Student: A phenylalanine stands out at this site, on a helix beside an arginine-bearing loop. The target is a bacterial GNAT family N-acetyltransferase: MQSVPVRQAVLADIEKIIPLFDGYRQFYGQPSDEAAVRDFLRKRFEQRDSVLFVAEVEGRTVGFTQLYPTFSSVSMARTFVLNDLFVSPAARRSGVGRSLLSAAAHYAREVGAIRLSLSTAITNKAGQSLYEGAGWRRDEVFYVYHFATNV

The starting minibinder has 94 residues: GEKTADEVLEEYVAMGWDEIKKKLIEEGVDEELLTDKVRKQFENYLEEQQGEFDDEDDDEALKSMTPEEVKVLIKLMAKLNKKLQEAEKAKAKQ

Backbone model:
């Protein structure tokens, strides 16, 4: 019913985000490593190369989403990749994911971006339902290709 | 041979919570962490992966789940997701 409060995170919030980000990584099969998470997130804030939003319920951080800025060269305009969206499993079905998407979209509009883009697993039916219900449209035109550079 | 994503989901539903608990205990999960709260949230997750989910509010689960219970739930969800991804990879090779 009520929207979950969402705000843009600052560096001082990092300790509250670390457990969620670590859980997010473990959800995708990575081992727990809070020290590495701390270093990664600190660098994002110091380099100012992401925008992070947190959802809070009674002082507890229950979800986050992170945007990475990019551009459309054809449109000569700012875009963002919504790269991460995670809701604590204890807070699922509470509208947290929807509130995070709404805050990200609002921010993107306020800074003049023309589009948000995301990728999700074909098997992530819950995520797909969330995004489509929030008005996201699946791309039907382009392939994404990958080339490994860390060999 | 290879199971579809729907067959994986049906297998989890058919197995039921008691068998899921037994497998987790065999893997070293503390039985005291395999609470009704963890069960309910995992069953909700299974329903979401099968289609539309119940819009029932679960705010009380957040307030009463311990961090260790949340870790067990993440482990369960990650195991299911891995099997679903494996099923999709096998389908794509056909």
């Amino acid at each position: 019913m009520q929207s979950v409060p969402v705000r843009q995170a600052v560096l001082a919030d990092i300790e509250k985000i670390i457990p969620l980000f670590d859980g997010y990584r473990q959800f995708y099969g990575q081992p727990s490593d809070e020290a590495a998470v701390r270093d990664f997130l600190r660098k994002r804030f110091e380099q100012r190369d992401s925008v992070l939003f947190v959802a809070e319920v009674e002082g507890r951080t229950v979800g986050f989403t992170q945007l990475y800025p990019t551009f459309s060269s054809v449109s000569m305009a700012r875009t963002f990749v919504l790269n991460d969206l995670f809701v604590s499993p204890a807070a699922r079905r509470s509208g947290v994911g929807r509130s995070l998407l709404s805050a990200a979209a609002h921010y993107a509009r306020e800074v003049g971006a023309i589009r948000l883009s995301l990728s999700t697993a074909i098997t992530n039916k819950a995520g797909q339902s969330l995004y489509e219900g929030a008005g996201w449209r699946r791309d039907e035109v382009f392939y994404v290709y990958h080339f490994a550079t860390n060999v | 041979g290879e199971k579809t994503a729907d067959e994986v989901l049906e297998e989890y539903v058919a197995m039921g919570w008691d068998e899921i608990k037994k497998k987790l205990i065999e893997e070293g999960v503390d039985e005291e962490l395999l609470t009704d709260k963890v069960r309910k949230q995992f069953e909700n997750y299974l329903e979401e992966q099968q289609g539309e989910f119940d819009d029932e509010d679960d705010d009380e689960a957040l307030k009463s789940m311990t961090p260790e219970e949340v870790k067990v739930l993440i482990k369960l969800m990650a195991k299911l997701n891995k099997k679903l991804q494996e099923a999709e990879k096998a389908k794509a090779k056909q």

How do they meet?

Tutor: Binder helices 3 and 4 and the loop between them face target Phe27, the Pro89 to Ser94 loop and the region around Thr123. All structures and binding effects here are model predictions, not experimental findings.

Student: What does p.Leu73Val do in the first round?

Tutor: Leu73, in helix 4, rests against target Pro89. The replacement is predicted to strengthen binding and is kept. Valine still meets Pro89, and binder Ile74 gains target Phe86, although other packing is lost. Perhaps the shorter side chain lets the helix settle differently.

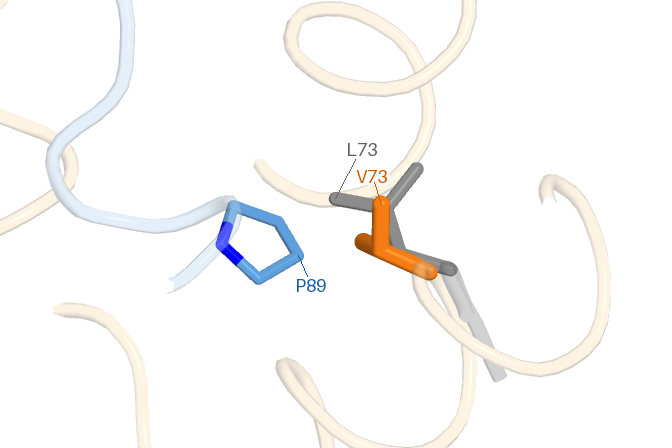
The p.Leu73Val replacement by target Pro89, with the old side chain gray, the new one orange and target residues blue. Only one of the repeated predictions is pictured each time, with dashes for its possible hydrogen bonds; the text counts only contacts that most of the models share.

Student: And p.Glu48Tyr + p.Gln49Tyr?

Tutor: In helix 3, Glu48 forms salt bridges with target Arg92 and Arg93, while Gln49 hydrogen-bonds to the target backbone at Thr123 and Ala126. The pair greatly underperforms the running best in silico. No reliable binding arrangement emerges. Lost charge pairing or added bulk could be responsible.

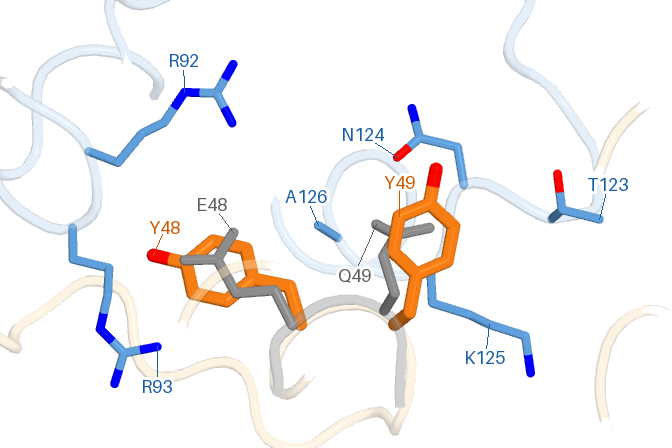
The p.Glu48Tyr + p.Gln49Tyr pair with target Arg92, Arg93 and Thr123 through Ala126.

Student: What about p.Gln50Lys + p.Asn81Gln?

Tutor: Gln50, in helix 3, has no consistent partner, and Asn81, in helix 4, touches target Phe27. The predicted effect is negative. Lys50 stays unengaged and Gln81 adds hydrogen bonds to target Thr123, but binder Asn44 and Glu47 each lose an interaction with target Arg93, which may outweigh the gain.

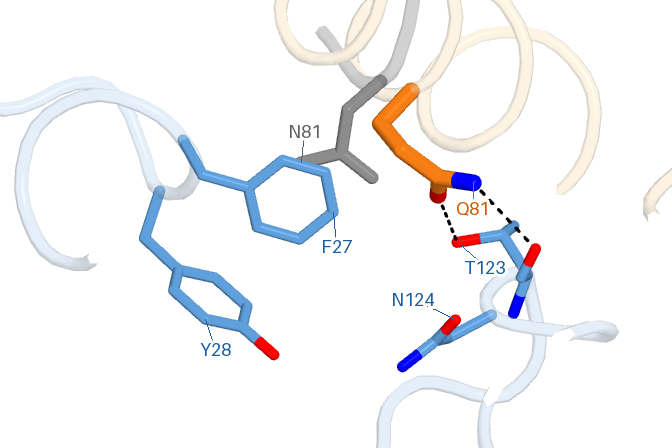
The p.Asn81Gln replacement with target Phe27 and Thr123.

Student: How does p.Asn44Asp + p.Gln85Tyr fare?

Tutor: Asn44, in helix 3, hydrogen-bonds to target Arg93, and Gln85, in helix 4, to target Thr123. This pair outperforms in silico and becomes the running best. Asp44 makes a salt bridge with Arg93 as binder Glu47 loses its own, while Tyr85 has no lasting contact. The binder's loop also gains contacts. A well-placed carboxylate plausibly helps, but neither replacement can be credited separately.

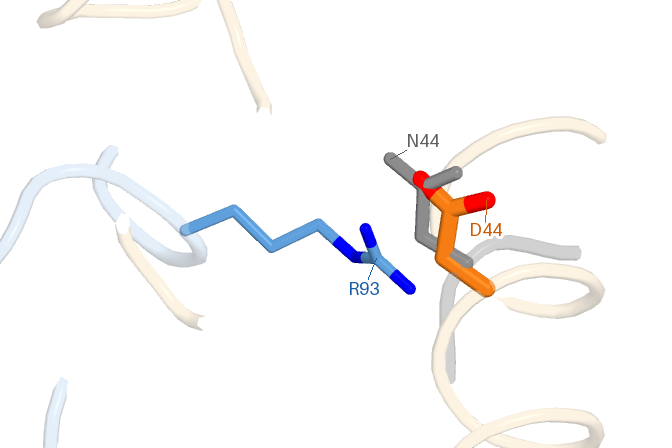
The p.Asn44Asp replacement beside target Arg93.

Student: What happens with p.Tyr45Met?

Tutor: Tyr45, in helix 3, lies against target Phe27. Methionine is predicted to weaken binding greatly. It touches Phe27 and target Arg92, but binder Met77 loses target Pro89 and some loop contacts go. A flexible chain may support this region less well than a rigid ring.

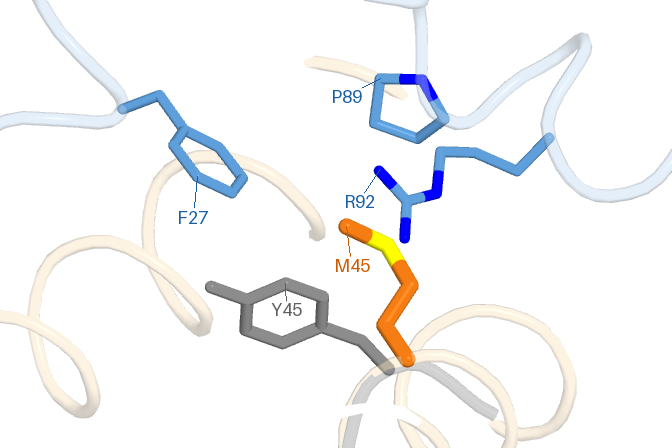
The p.Tyr45Met replacement among target Phe27, Pro89 and Arg92.

Student: And p.Phe53Leu, in the binder's loop?

Tutor: Phe53 sits against target Ala126 and Ser129. Predicted binding is essentially unchanged, so the running best stays. Leucine holds neither contact, suggesting that this patch contributes little, or that a new hydrogen bond from binder Glu56 to target Arg93 compensates.

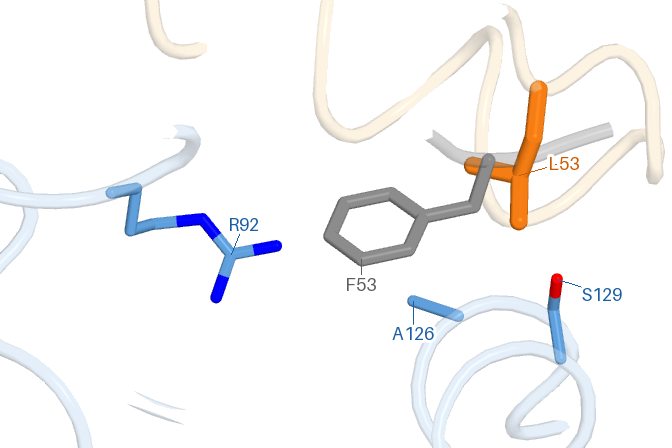
The p.Phe53Leu replacement with target Arg92, Ala126 and Ser129.

Student: What does p.Tyr45Arg do?

Tutor: It removes the same ring from target Phe27, and the predicted effect is strongly negative. The binder cannot be placed with confidence. Losing the tyrosine is the likely common cause with methionine, and a positive charge near target Arg92 may add repulsion.

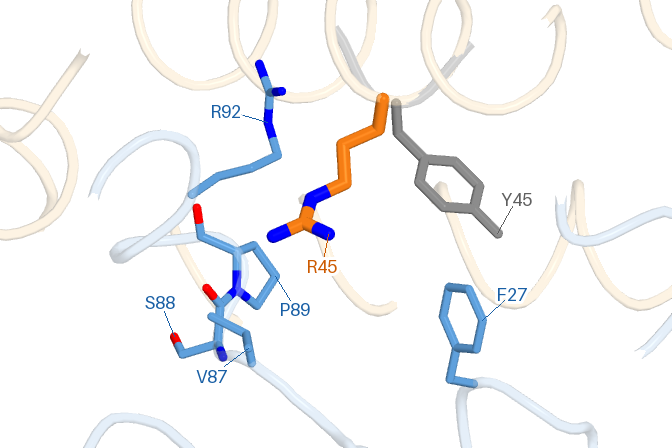
The p.Tyr45Arg replacement with target Phe27, Pro89 and Arg92.

Student: How about p.Ile74Asn?

Tutor: Ile74, in helix 4, nestles among target Gly23, Gln26, Phe27 and Pro89. Asparagine underperforms by a wide margin in silico. Of those partners it keeps only Pro89. A small polar amide probably cannot fill this largely nonpolar space, and is costly to take out of water.

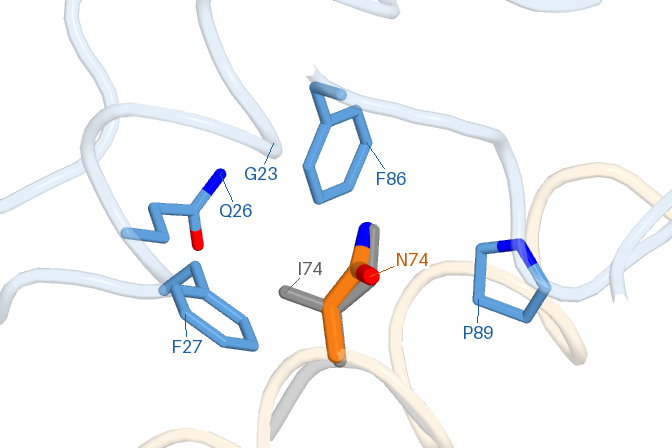
The p.Ile74Asn replacement among target Gly23, Gln26, Phe27, Phe86 and Pro89.

Student: And p.Leu62Lys + p.Ala78Leu?

Tutor: Leu62, in the loop, contacts target Glu58, Arg60 and Ala90, while Ala78, in helix 4, touches target Phe27. Together they are predicted to weaken binding sharply, leaving no trustworthy arrangement to inspect. Lysine might disrupt the loop's packing, or leucine might crowd Phe27.

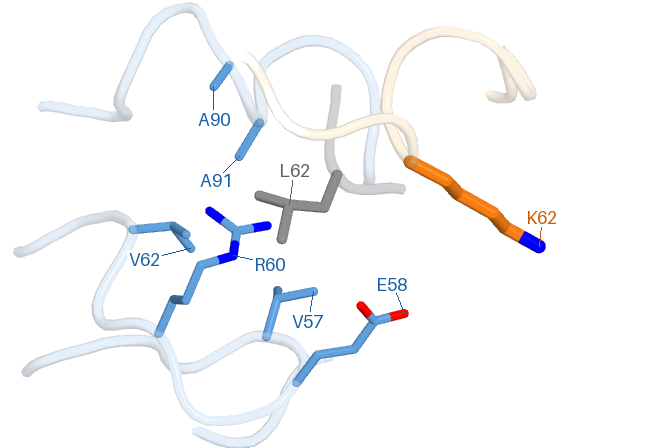
The p.Leu62Lys replacement with target Val57, Glu58, Arg60 and Ala90.

Student: What comes of p.Lys63Leu?

Tutor: This loop lysine touches target Ala90, pairs with its backbone, and hydrogen-bonds to target Ser94 and the Arg92 backbone. The predicted effect is negative. Leucine keeps the Ala90 interactions but loses the others, so the lysine's amino group probably helps fasten the loops together.

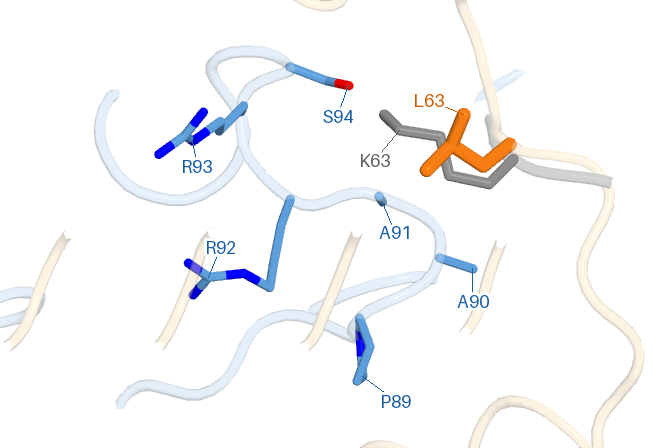
The p.Lys63Leu replacement beside target Pro89 through Ser94.

Student: What about p.Tyr45Phe + p.Met77Phe?

Tutor: Both original residues meet target Phe27, and Met77, in helix 4, also meets target Pro89. In silico, the pair underperforms heavily. Those contacts survive and Phe77 adds target Arg92, so the contacts do not explain it. The missing hydroxyl or the stiffer bulk at 77 could matter.

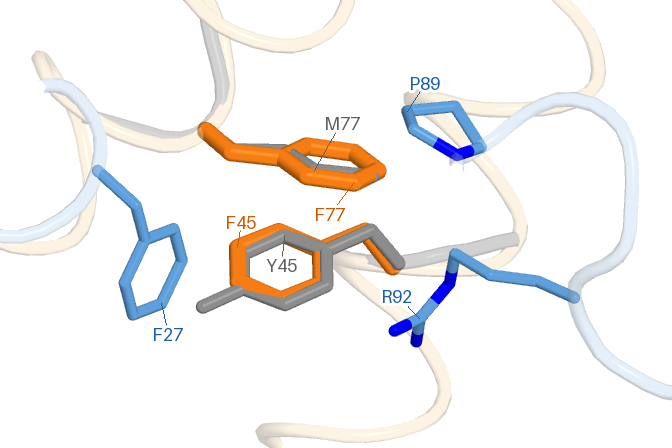
The p.Tyr45Phe + p.Met77Phe pair with target Phe27, Pro89 and Arg92.

Student: And p.Tyr45Phe + p.Gln49Asn?

Tutor: Tyr45 leans on target Phe27, and in the running best Gln49 hydrogen-bonds to the backbone of target Lys125. This combination is predicted to weaken binding. Phe45 retains its partner, but Asn49 only grazes target Thr123 and Lys125. Shorter reach may be the cost, although both rounds that remove the hydroxyl lose ground, and neither isolates it.

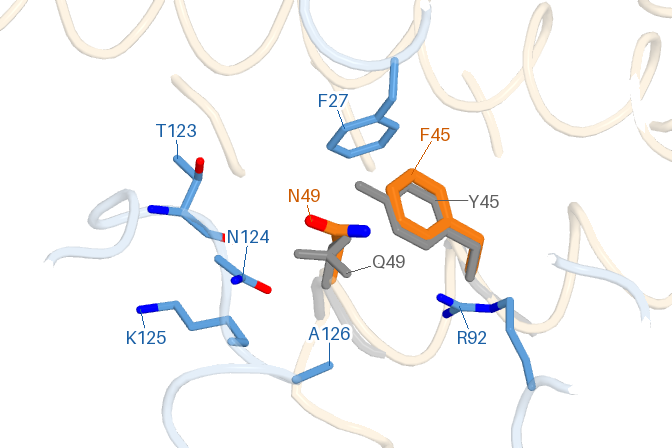
The p.Tyr45Phe + p.Gln49Asn pair with target Phe27, Thr123 and Lys125.

Student: How does p.Glu56Ala + p.Ala61Met do?

Tutor: In the loop, Glu56 forms a salt bridge with target Arg98, and the Ala61 backbone hydrogen-bonds to target Ser94. The predicted effect is about neutral, and the pair is not kept. Ala56 touches target Met1, while Met61 preserves the backbone bond and lies against target Val57 and Ser94. New packing may offset the lost bridge.

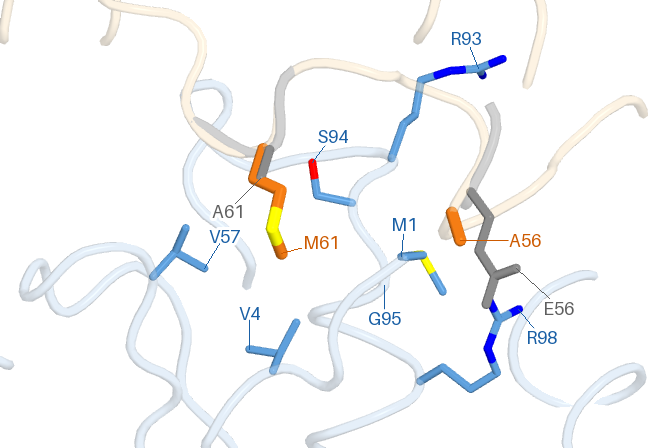
The p.Glu56Ala + p.Ala61Met pair with target Met1, Val57, Ser94 and Arg98.

Student: What of p.Asp44Lys + p.Glu88Trp?

Tutor: Asp44 pairs with target Arg93, and Glu88, in helix 4, rests on target Ile122 and Thr123. A large negative effect is predicted. Both new side chains touch the same partners, but the salt bridge is gone. Reversing the charge beside an arginine is a likely cause, though tryptophan may contribute.

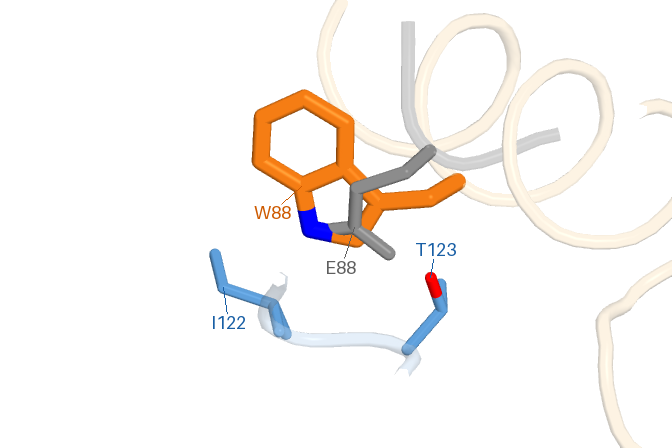
The p.Glu88Trp replacement beside target Ile122 and Thr123.

Student: And p.Glu47Arg?

Tutor: Glu47, in helix 3, has no persistent target contact in the running best. Arginine underperforms in silico. It finds no partner either, but binder Ala61 and Lys63 lose their hydrogen bonds to target Ser94. The effect seems indirect, perhaps from reduced negative charge near target Arg93.

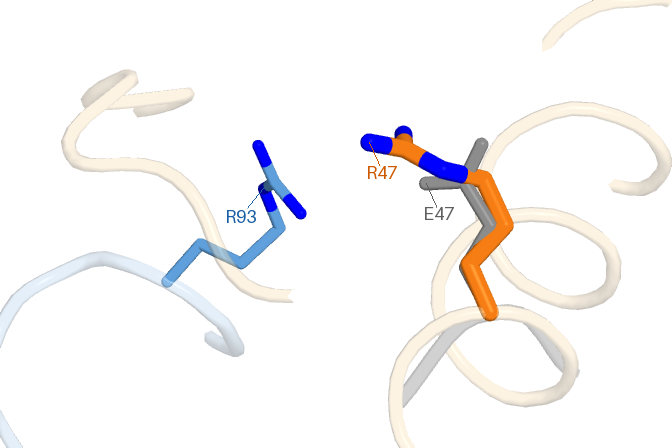
The p.Glu47Arg replacement with target Arg93.

Student: What happens with p.Glu48Tyr + p.Ile74Ala?

Tutor: Glu48 bridges target Arg92 and Arg93, and Ile74 fills the space by target Phe27 and Pro89. The pair is predicted to weaken binding severely, and its placement is uncertain. It removes both a charge and nonpolar bulk, and earlier rounds suggest that either loss could matter.

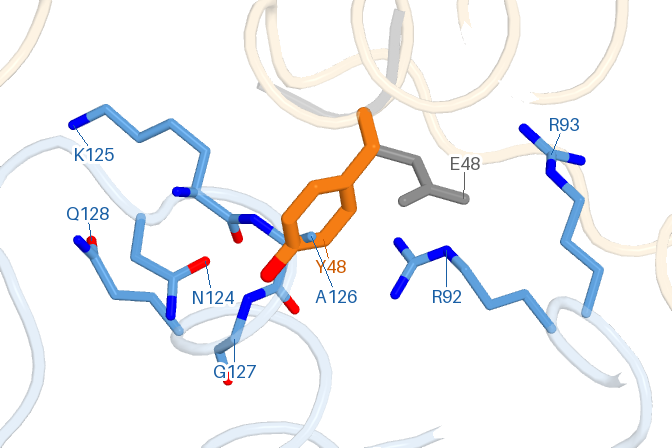
The p.Glu48Tyr replacement, overlaid on the earlier design's pose, with target Arg92, Arg93 and Ala126.

Student: How about p.Gln41Lys + p.Asp44Tyr?

Tutor: Gln41, in helix 3, just brushes target Pro89 and Arg92, while Asp44 has its salt bridge to target Arg93. Here the predicted effect is negative. Lys41 settles against target Pro89 and Ala90, and Tyr44 touches Arg93 without pairing charges. As with Lys44, the missing carboxylate is a plausible cause, but it is not isolated.

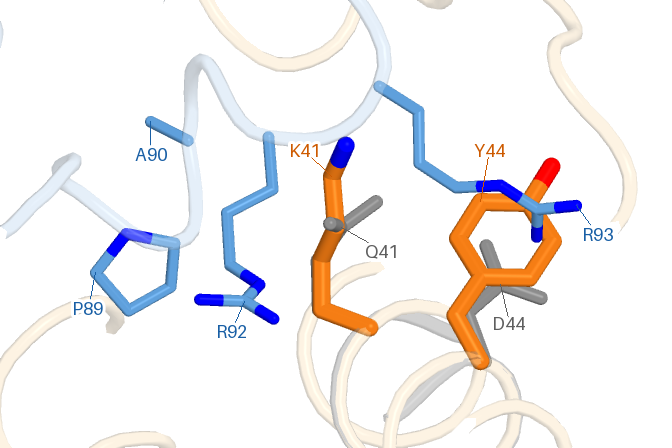
The p.Gln41Lys + p.Asp44Tyr pair with target Pro89, Ala90, Arg92 and Arg93.

Student: Which design is best overall?

Tutor: The one carrying p.Leu73Val + p.Asn44Asp + p.Gln85Tyr. It far outperforms the start in silico, with a confidently predicted interface. Its sequence is: GEKTADEVLEEYVAMGWDEIKKKLIEEGVDEELLTDKVRKQFEDYLEEQQGEFDDEDDDEALKSMTPEEVKVVIKLMAKLNKKLYEAEKAKAKQ

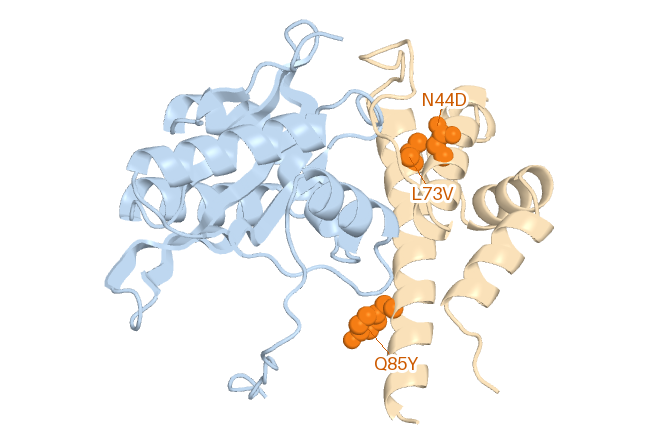
The whole final complex, with the target pale blue, the binder pale orange and side chains that differ from the start as orange spheres.

Student: So what does this target want from a binder?

Tutor: The predictions favor a closely fitted nonpolar patch over target Phe27 and Pro89, built from binder Tyr45, Val73, Ile74, Met77 and Ala78. Single replacements support tyrosine at 45, a branched hydrophobic residue at 74 and valine over leucine at 73.

Beside that patch, they favor acidic binder residues, with Asp44 facing target Arg93 and Glu48 facing both Arg92 and Arg93, and a long amide at binder position 49, though this evidence comes from paired replacements. In the binder's loop, they favor nonpolar Leu62 and a hydrogen-bonding Lys63, while positions 53, 56 and 61 appear more tolerant.

They argue against positive charge at binder positions 44, 45 and 47, small or polar residues at 74 and, less certainly, extra bulk at 77 and 78. Added contacts alone do not ensure stronger predicted binding.